Scientist: The target is a putative bacterial pterin-4-alpha-carbinolamine dehydratase: MADLIPLAQARCVPRKGSDHKLGEARLAELLPQVPGWELSEGGQALLRTFRFKNYYATMAFVNALAWIAHHEDHHPDLGVHYDRAVVRFSTHDVGGLSENDFICAAKTSALTEQLP

The starting nanobody, numbered sequentially along its chain, is: EVQLLESGGGEVQPGGSLRLSCAASGFTVGTSSVSWYRQAPGKQREWVSTIAYDGSIRYAESVKGRFTISRDNAKNTLYLQMSSLRAEDTAVYYCAKLEFIPNPREGRLRPHFYWGQGTLVTVKP

Structure prediction before any mutation:
């Protein structure tokens, strides 16, 4: 039995107020669970570039991600190009990163295991 | 060169105690985020505890109340005091250092972990 719930299986919940901003020890715990994601904006955002063969595959990914974001009520900023999607998660209401950013980053990474 | 060397593992009866040590070189433990992880046979590596550069401490729920992480800055050493050990605590224990490596594009920081070679803890049935 797993000792913790995998991030990709967790659910986002509303996070408000600066006391929900993740501290350094929590970041150290969560970052290994989202390999390939980098910190940006002085540690206030998670960022990853996903690369694809063509625009069709890129947009398939983007549409699947939109589905997840809608269900979780937590949305990324996106840079969409012919062969790549730049995905950025942050939590404005806490002024940085919350657990929701890591949950959604994990769900986003999981999409690449499901799409051709 | 960053190096981490674990020691203090061994066999122990249920309910027993052990103290693990992680001697660090190439960086300062007292100003870094350093962690303990463990890996039981046939399972994925799991997080145990972290002491961050600012002194904040977190524990995995499965060890909270039984394990204590600490550091000795004079010896540049990380510790894990384990008590009330159970069979499910049997694993190879690793210390780890989280470093953020600047990505040359747009001020990004890539997380990178340095790992020790591990020390085996066996809790007898």
């Amino acid at each position: 039995m797993a000792d913790l719930i995998p991030l990709a299986q967790a659910r986002c919940v509303p996070r408000k107020g600066s006391d929900h901003k993740l501290g350094e020890a929590r970041l150290a715990e969560l970052l290994p669970q989202v390999p390939g994601w980098e910190l940006s904006e002085g540690g206030q955002a998670l960022l990853r570039t996903f690369r694809f063969k063509n625009y069709y595959a890129t947009m398939a990914f983007v549409n699947a991600l939109a589905w997840i974001a809608h269900h979780e009520d937590h949305h990324p900023d996106l840079g969409v190009h012919y062969d790549r999607a730049v995905v950025r998660f942050s939590t404005h209401d806490v002024g940085g990163l919350s657990e929701n950013d890591f949950i959604c980053a994990a769900k986003t990474s999981a999409l690449t295991e499901q799409l051709p | 060169e960053v190096q981490l060397l674990e020691s203090g593992g061994g066999e122990v009866q249920p309910g027993g105690s052990l103290r693990l040590s992680c001697a660090a070189s190439g960086f300062t433990v007292g100003t870094s985020s350093v962690s303990w992880y463990r890996q039981a046979p046939g399972k994925q590596r799991e997080w145990v505890s972290t002491i961050a550069y600012d002194g904040s401490i977190r524990y995995a729920e499965s060890v909270k109340g039984r394990f204590t992480i600490s550091r000795d800055n004079a010896k540049n050493t990380l510790y894990l005091q384990m008590s009330s050990l159970r069979a499910e605590d049997t694993a190879v224990y690793y210390c780890a250092k989280l470093e953020f490596i600047p990505n040359p594009r747009e001020g990004r920081l890539r997380p990178h972990f340095y790992w020790g070679q591990g020390t085996l803890v066996t809790v007898k049935p």

Colleague: All structures and binding changes here are computed predictions, not measurements.

Scientist: The binder's CDR3 residue Arg108 rests against the target's Glu38 and Leu47. Would Arg108Trp leave it binding any differently?

Colleague: Yes, much more weakly, the predictions say, so the start remains our baseline. No reliable pose emerges; perhaps a bulky, uncharged ring fits poorly beside acidic Glu38.

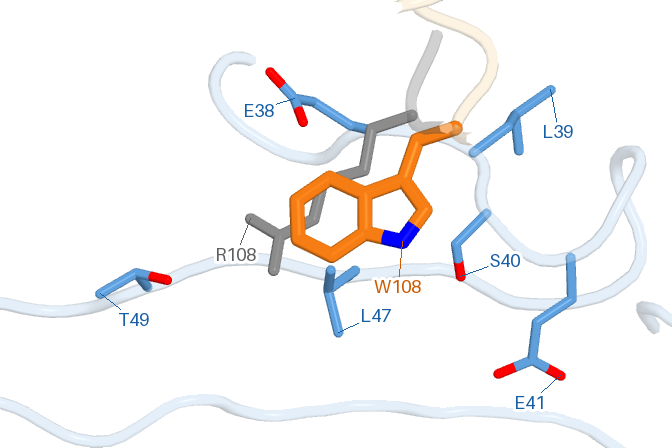
Arg108Trp, with the old side chain gray, the new one orange, and target residues including Glu38 and Leu47 blue. Dashes in these pictures mark polar contacts in a single prediction; the text goes by what most predictions agree on, which may be fewer bonds.

Scientist: Ser56 in CDR2 only grazes target Ala25. Does Ser56Glu weaken or strengthen binding?

Colleague: It strengthens predicted binding and becomes the baseline. Glutamate lies against Ala25 and hydrogen-bonds to its backbone, probably because the longer side chain reaches that helix.

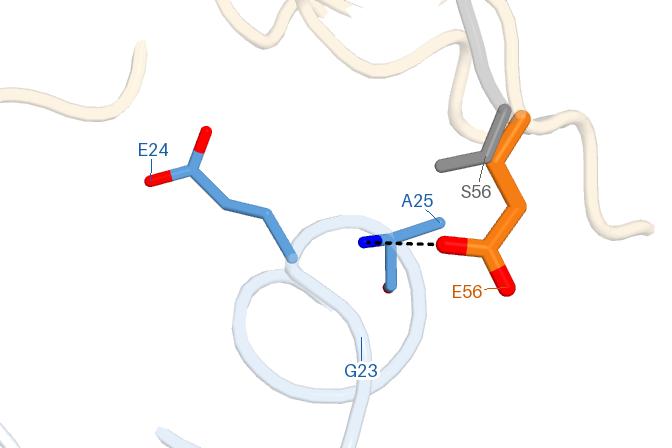
Ser56Glu beside target Gly23, Glu24 and Ala25.

Scientist: Besides that contact, the binder's Pro111 touches target Leu31. Would Glu56Asp with Pro111Ala make a stronger or weaker candidate?

Colleague: Weaker, as modelled. The shorter aspartate hardly reaches Ala25, while alanine still meets Leu31. Binder Ala52 and Arg108 also lose contact with target Glu24 and Glu38, respectively. Neither mutation can be blamed alone.

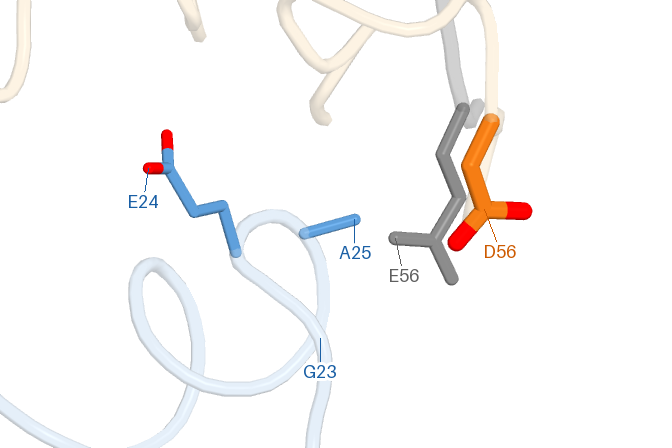
Glu56Asp beside target Gly23, Glu24 and Ala25.

Scientist: Arg110 in CDR3 leans on target Glu38. Would Arg110Gly bind any differently from the baseline?

Colleague: Yes, more weakly in the prediction. Glycine scarcely touches Glu38, the pose shifts, and binder Glu56 loses its hydrogen bond. Arginine may help position the loop.

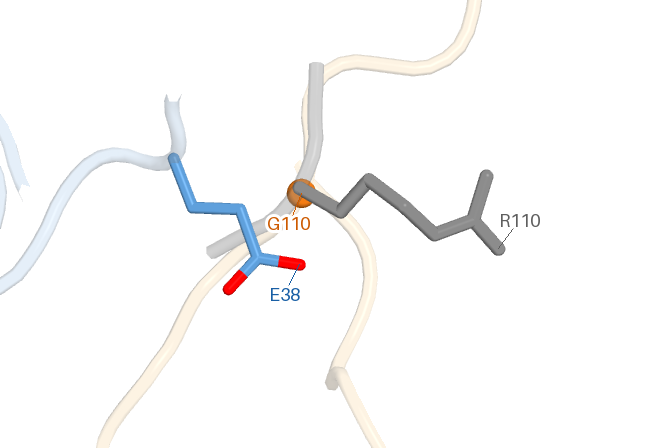
Arg110Gly beside target Glu38.

Scientist: Ser33 in CDR1 touches target Glu24 and hydrogen-bonds to it. Does Ser33Arg weaken or strengthen binding?

Colleague: It greatly weakens predicted binding, leaving no dependable pose. Despite its complementary charge, arginine is probably too large here.

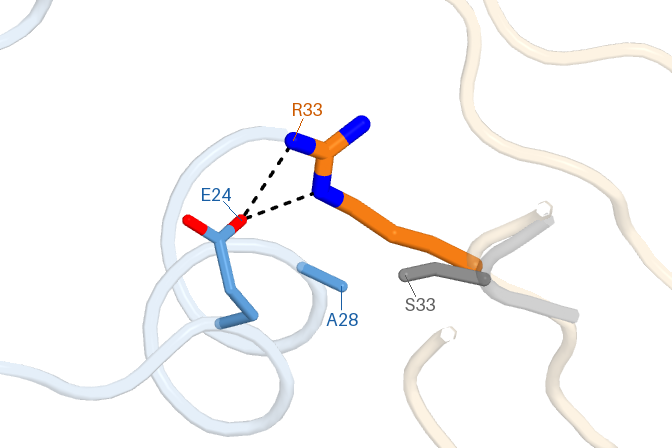
Ser33Arg beside target Glu24 and Ala28.

Scientist: Would Ser33Thr, at that same contact, make a stronger or weaker candidate?

Colleague: Stronger, by prediction, so it joins Ser56Glu in the baseline. Threonine keeps both interactions, and binder Phe100 now touches target Glu24 too. The added methyl may improve the fit while preserving the hydroxyl.

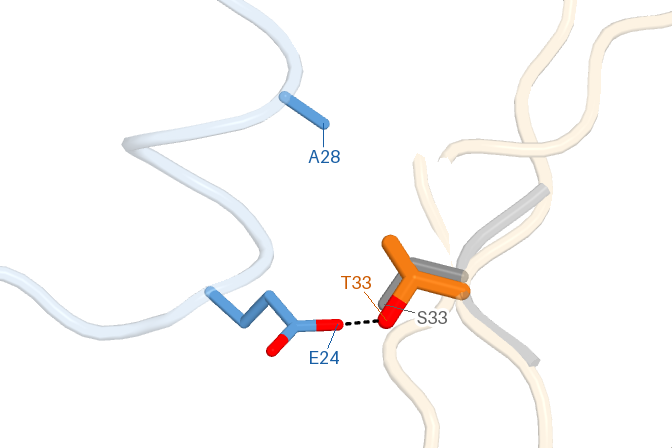
Ser33Thr beside target Glu24 and Ala28.

Scientist: Arg58 in CDR2 contacts the target's Ala25 and like-charged Arg26, and forms a salt bridge with its Glu29. Would Arg58Leu change binding?

Colleague: No, predicted binding is essentially the same, and the baseline stays. Leucine still touches Ala25 and Arg26. Losing the repulsion may offset losing the salt bridge.

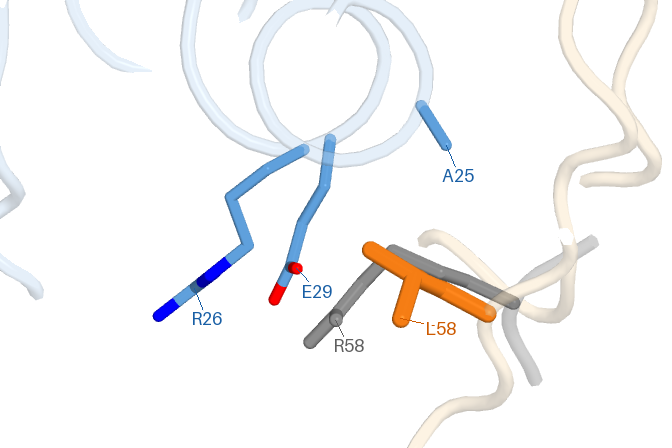
Arg58Leu beside target Ala25, Arg26 and Glu29.

Scientist: Does Arg58Lys, replacing that same arginine, weaken or strengthen binding?

Colleague: Neither; computed binding is steady, and arginine stays. Lysine also touches target Ala25 and Arg26 without the salt bridge, suggesting the bridge is dispensable.

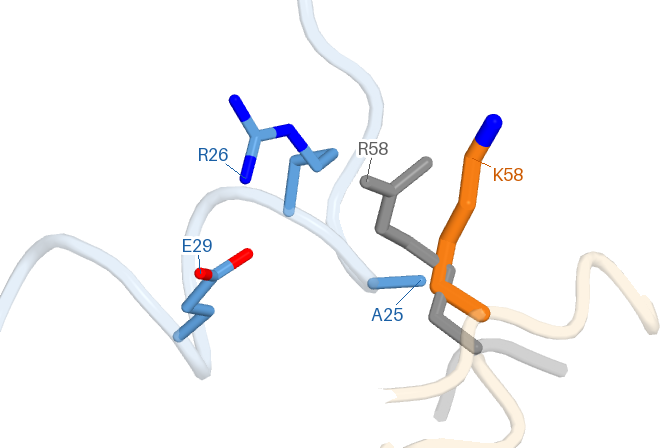
Arg58Lys beside target Ala25, Arg26 and Glu29.

Scientist: Phe100 in CDR3 lies against target Glu24, Leu31 and Leu39. Would Phe100Asn make a stronger or weaker candidate?

Colleague: Neither; it is predicted to be equivalent and isn't kept. Asparagine only brushes the leucines, and binder Thr33 and Tyr37 lose their hydrogen bonds to the target. However, binder Tyr53 and Asp54 gain contacts with target Glu24, and binder Glu56 with target Gly23, which may compensate.

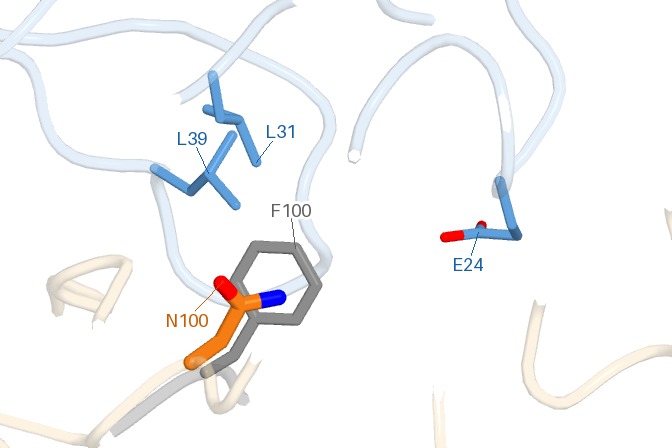
Phe100Asn beside target Glu24, Leu31 and Leu39.

Scientist: Back at binder Arg110, against target Glu38, would Arg110Asn leave binding any different?

Colleague: Yes, it is expected to be far weaker. Asparagine still touches Glu38, so the contacts don't explain the drop. Both replacements here remove a positive charge near that acid, which may matter.

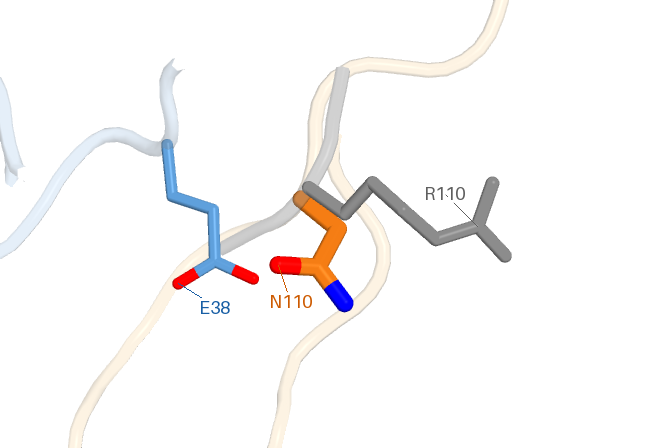
Arg110Asn beside target Glu38.

Scientist: Leu98 in CDR3 sits against target Ala28. Does Leu98His weaken or strengthen binding?

Colleague: It sharply weakens modelled binding. Histidine keeps that contact, but binder Thr33 loses target Glu24, and framework Tyr37 loses its hydrogen bond to Ala28's backbone. Binder Tyr53 and Glu56 gain hydrogen bonds to Glu24. Since Phe100Asn tolerates the same losses, the likelier problem is a polar ring in a hydrophobic spot.

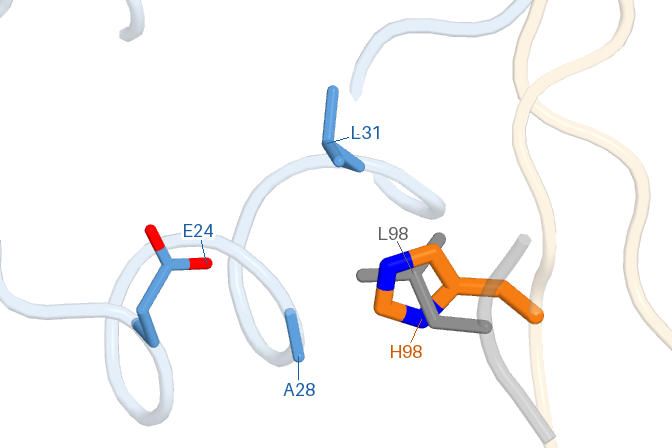
Leu98His beside target Glu24, Ala28 and Leu31.

Scientist: Binder Thr33 hydrogen-bonds to target Glu24, and binder Glu56 touches target Ala25. Would Thr33Gly with Glu56His make a stronger or weaker candidate?

Colleague: Much weaker, according to the predictions, with no trustworthy pose. Losing the hydroxyl could contribute, but the two mutations' effects can't be separated.

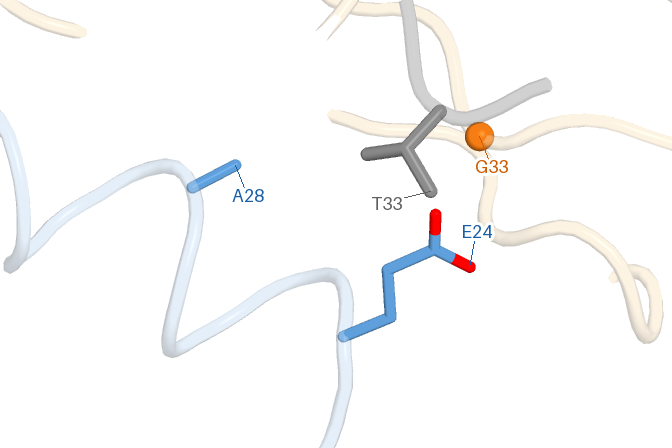
Thr33Gly beside target Glu24 and Ala28.

Scientist: Binder Arg58 still meets target Ala25, Arg26 and Glu29. Would Arg58Tyr bind any differently from the baseline?

Colleague: Yes, far more weakly as computed, and its placement is uncertain. With leucine and lysine tolerated, the rigid aromatic ring seems a likelier cause than the lost charge.

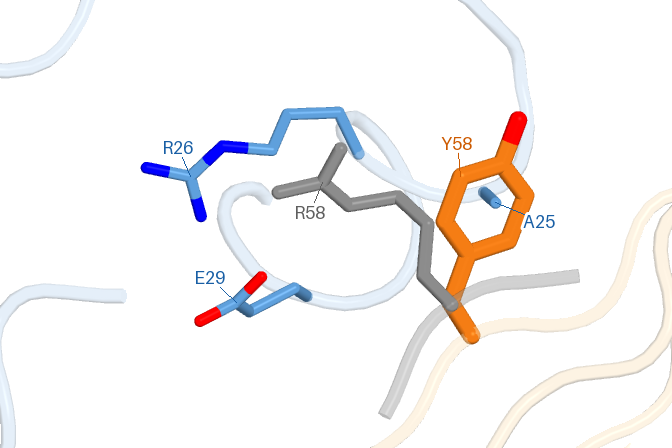
Arg58Tyr beside target Ala25, Arg26 and Glu29.

Scientist: In this baseline, binder Arg108 touches target Leu47 and Glu38, forming a salt bridge with the latter. Does Arg108Glu weaken or strengthen binding?

Colleague: It weakens predicted binding. Glutamate touches both, plus target Ser40, but puts negative charge beside Glu38, probably turning attraction into repulsion.

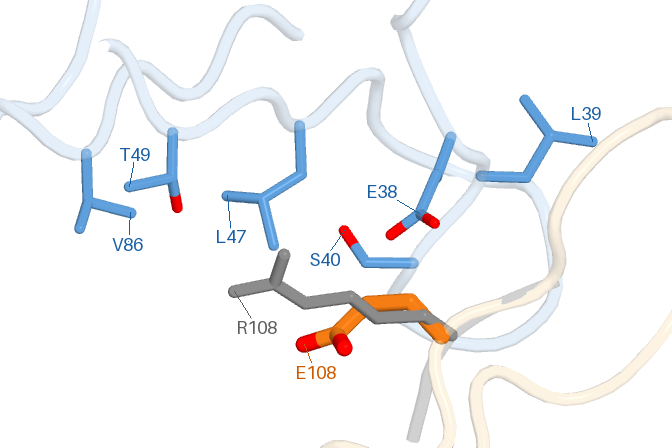
Arg108Glu with target residues including Glu38, Ser40 and Leu47.

Scientist: Ala52 in CDR2 nestles against target Glu24 and Ala25. Would Ala52Asn make a stronger or weaker candidate?

Colleague: Far weaker in the prediction, with no convincing bound arrangement. There may be little room for more than a methyl group against this helix.

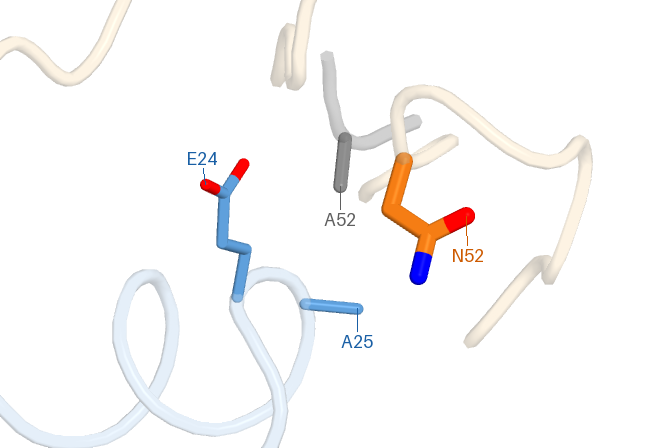
Ala52Asn beside target Glu24 and Ala25.

Scientist: Binder Thr33 bonds to target Glu24, while Phe113 in CDR3 touches target Ala28 and Pro32. Would Thr33Arg with Phe113Tyr change binding?

Colleague: Yes, expected binding is much weaker, and the pose is unreliable. Arginine at 33 also fares badly alone, making it the likely cause; the tyrosine's own effect is unknown.

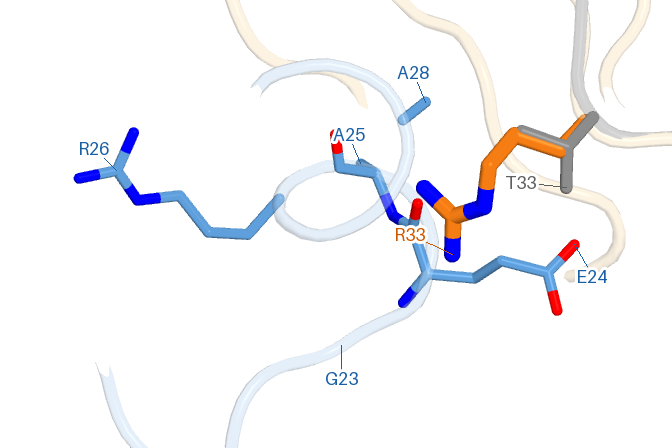
Thr33Arg, overlaid on the baseline's pose, with target residues including Glu24, Ala25 and Ala28.

Scientist: In CDR3, Pro104 has no consistent target contact, and Glu106 sits near the target's like-charged Glu38. Does Pro104Ile with Glu106Leu weaken or strengthen binding?

Colleague: The pair strengthens predicted binding and is kept. Neither new residue steadily touches the target, though binder Phe113 gains contact with target Leu31. Relief of charge repulsion is plausible, as is a change in loop shape without proline, but neither mutation can take the credit alone.

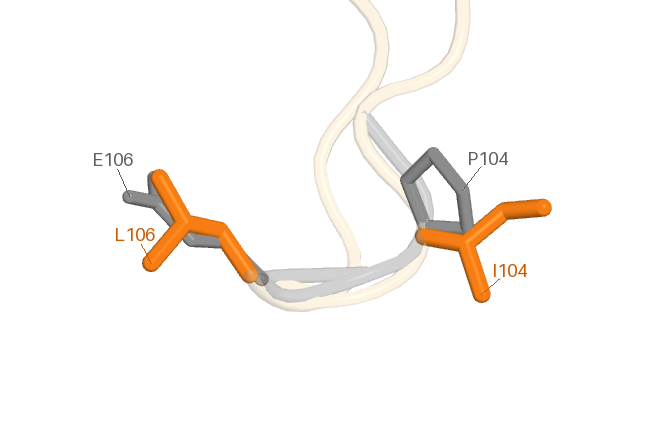
Glu106Leu and Pro104Ile, with no target residue close enough to draw.

Scientist: Which candidate comes out best overall?

Colleague: The one carrying Ser33Thr, Ser56Glu, Pro104Ile and Glu106Leu. It is predicted to bind far better than the start, with a confidently modelled interface: EVQLLESGGGEVQPGGSLRLSCAASGFTVGTSTVSWYRQAPGKQREWVSTIAYDGEIRYAESVKGRFTISRDNAKNTLYLQMSSLRAEDTAVYYCAKLEFIPNIRLGRLRPHFYWGQGTLVTVKP

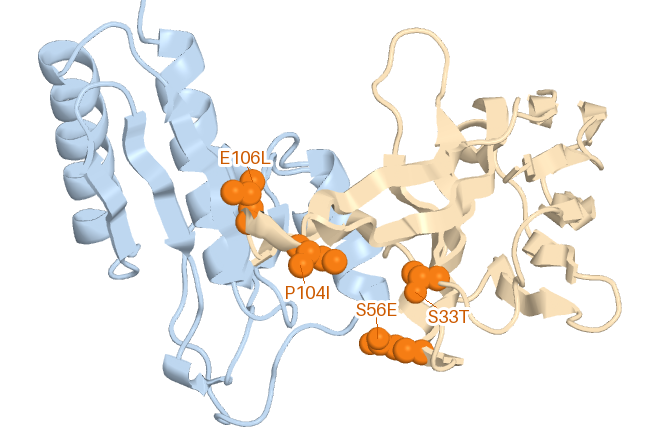
The final complex, with the target pale blue, the binder pale orange and the mutated side chains as orange spheres.

Scientist: So what does this target want from a binder?

Colleague: Along the target's helical stretch from Glu24 to Pro32, the predictions favor a close fit. On the binder, that means threonine at 33, a small alanine at 52, glutamate's reach at 56 and a hydrophobic leucine at 98, with Pro111 and Phe113 covering target Leu31. Binder position 58 accepts arginine, lysine or leucine, and 100 accepts phenylalanine or asparagine.

Along the target's strand and the adjoining loop, binder Leu109 and Gly107 make backbone hydrogen bonds with target Leu39 and Glu41, respectively. Here the predictions favor arginines at binder positions 108 and 110, beside target Glu38.

They disfavor replacing those arginines, placing acid at 108 and possibly 106, and introducing arginine at 33, asparagine at 52, tyrosine at 58 or histidine at 98.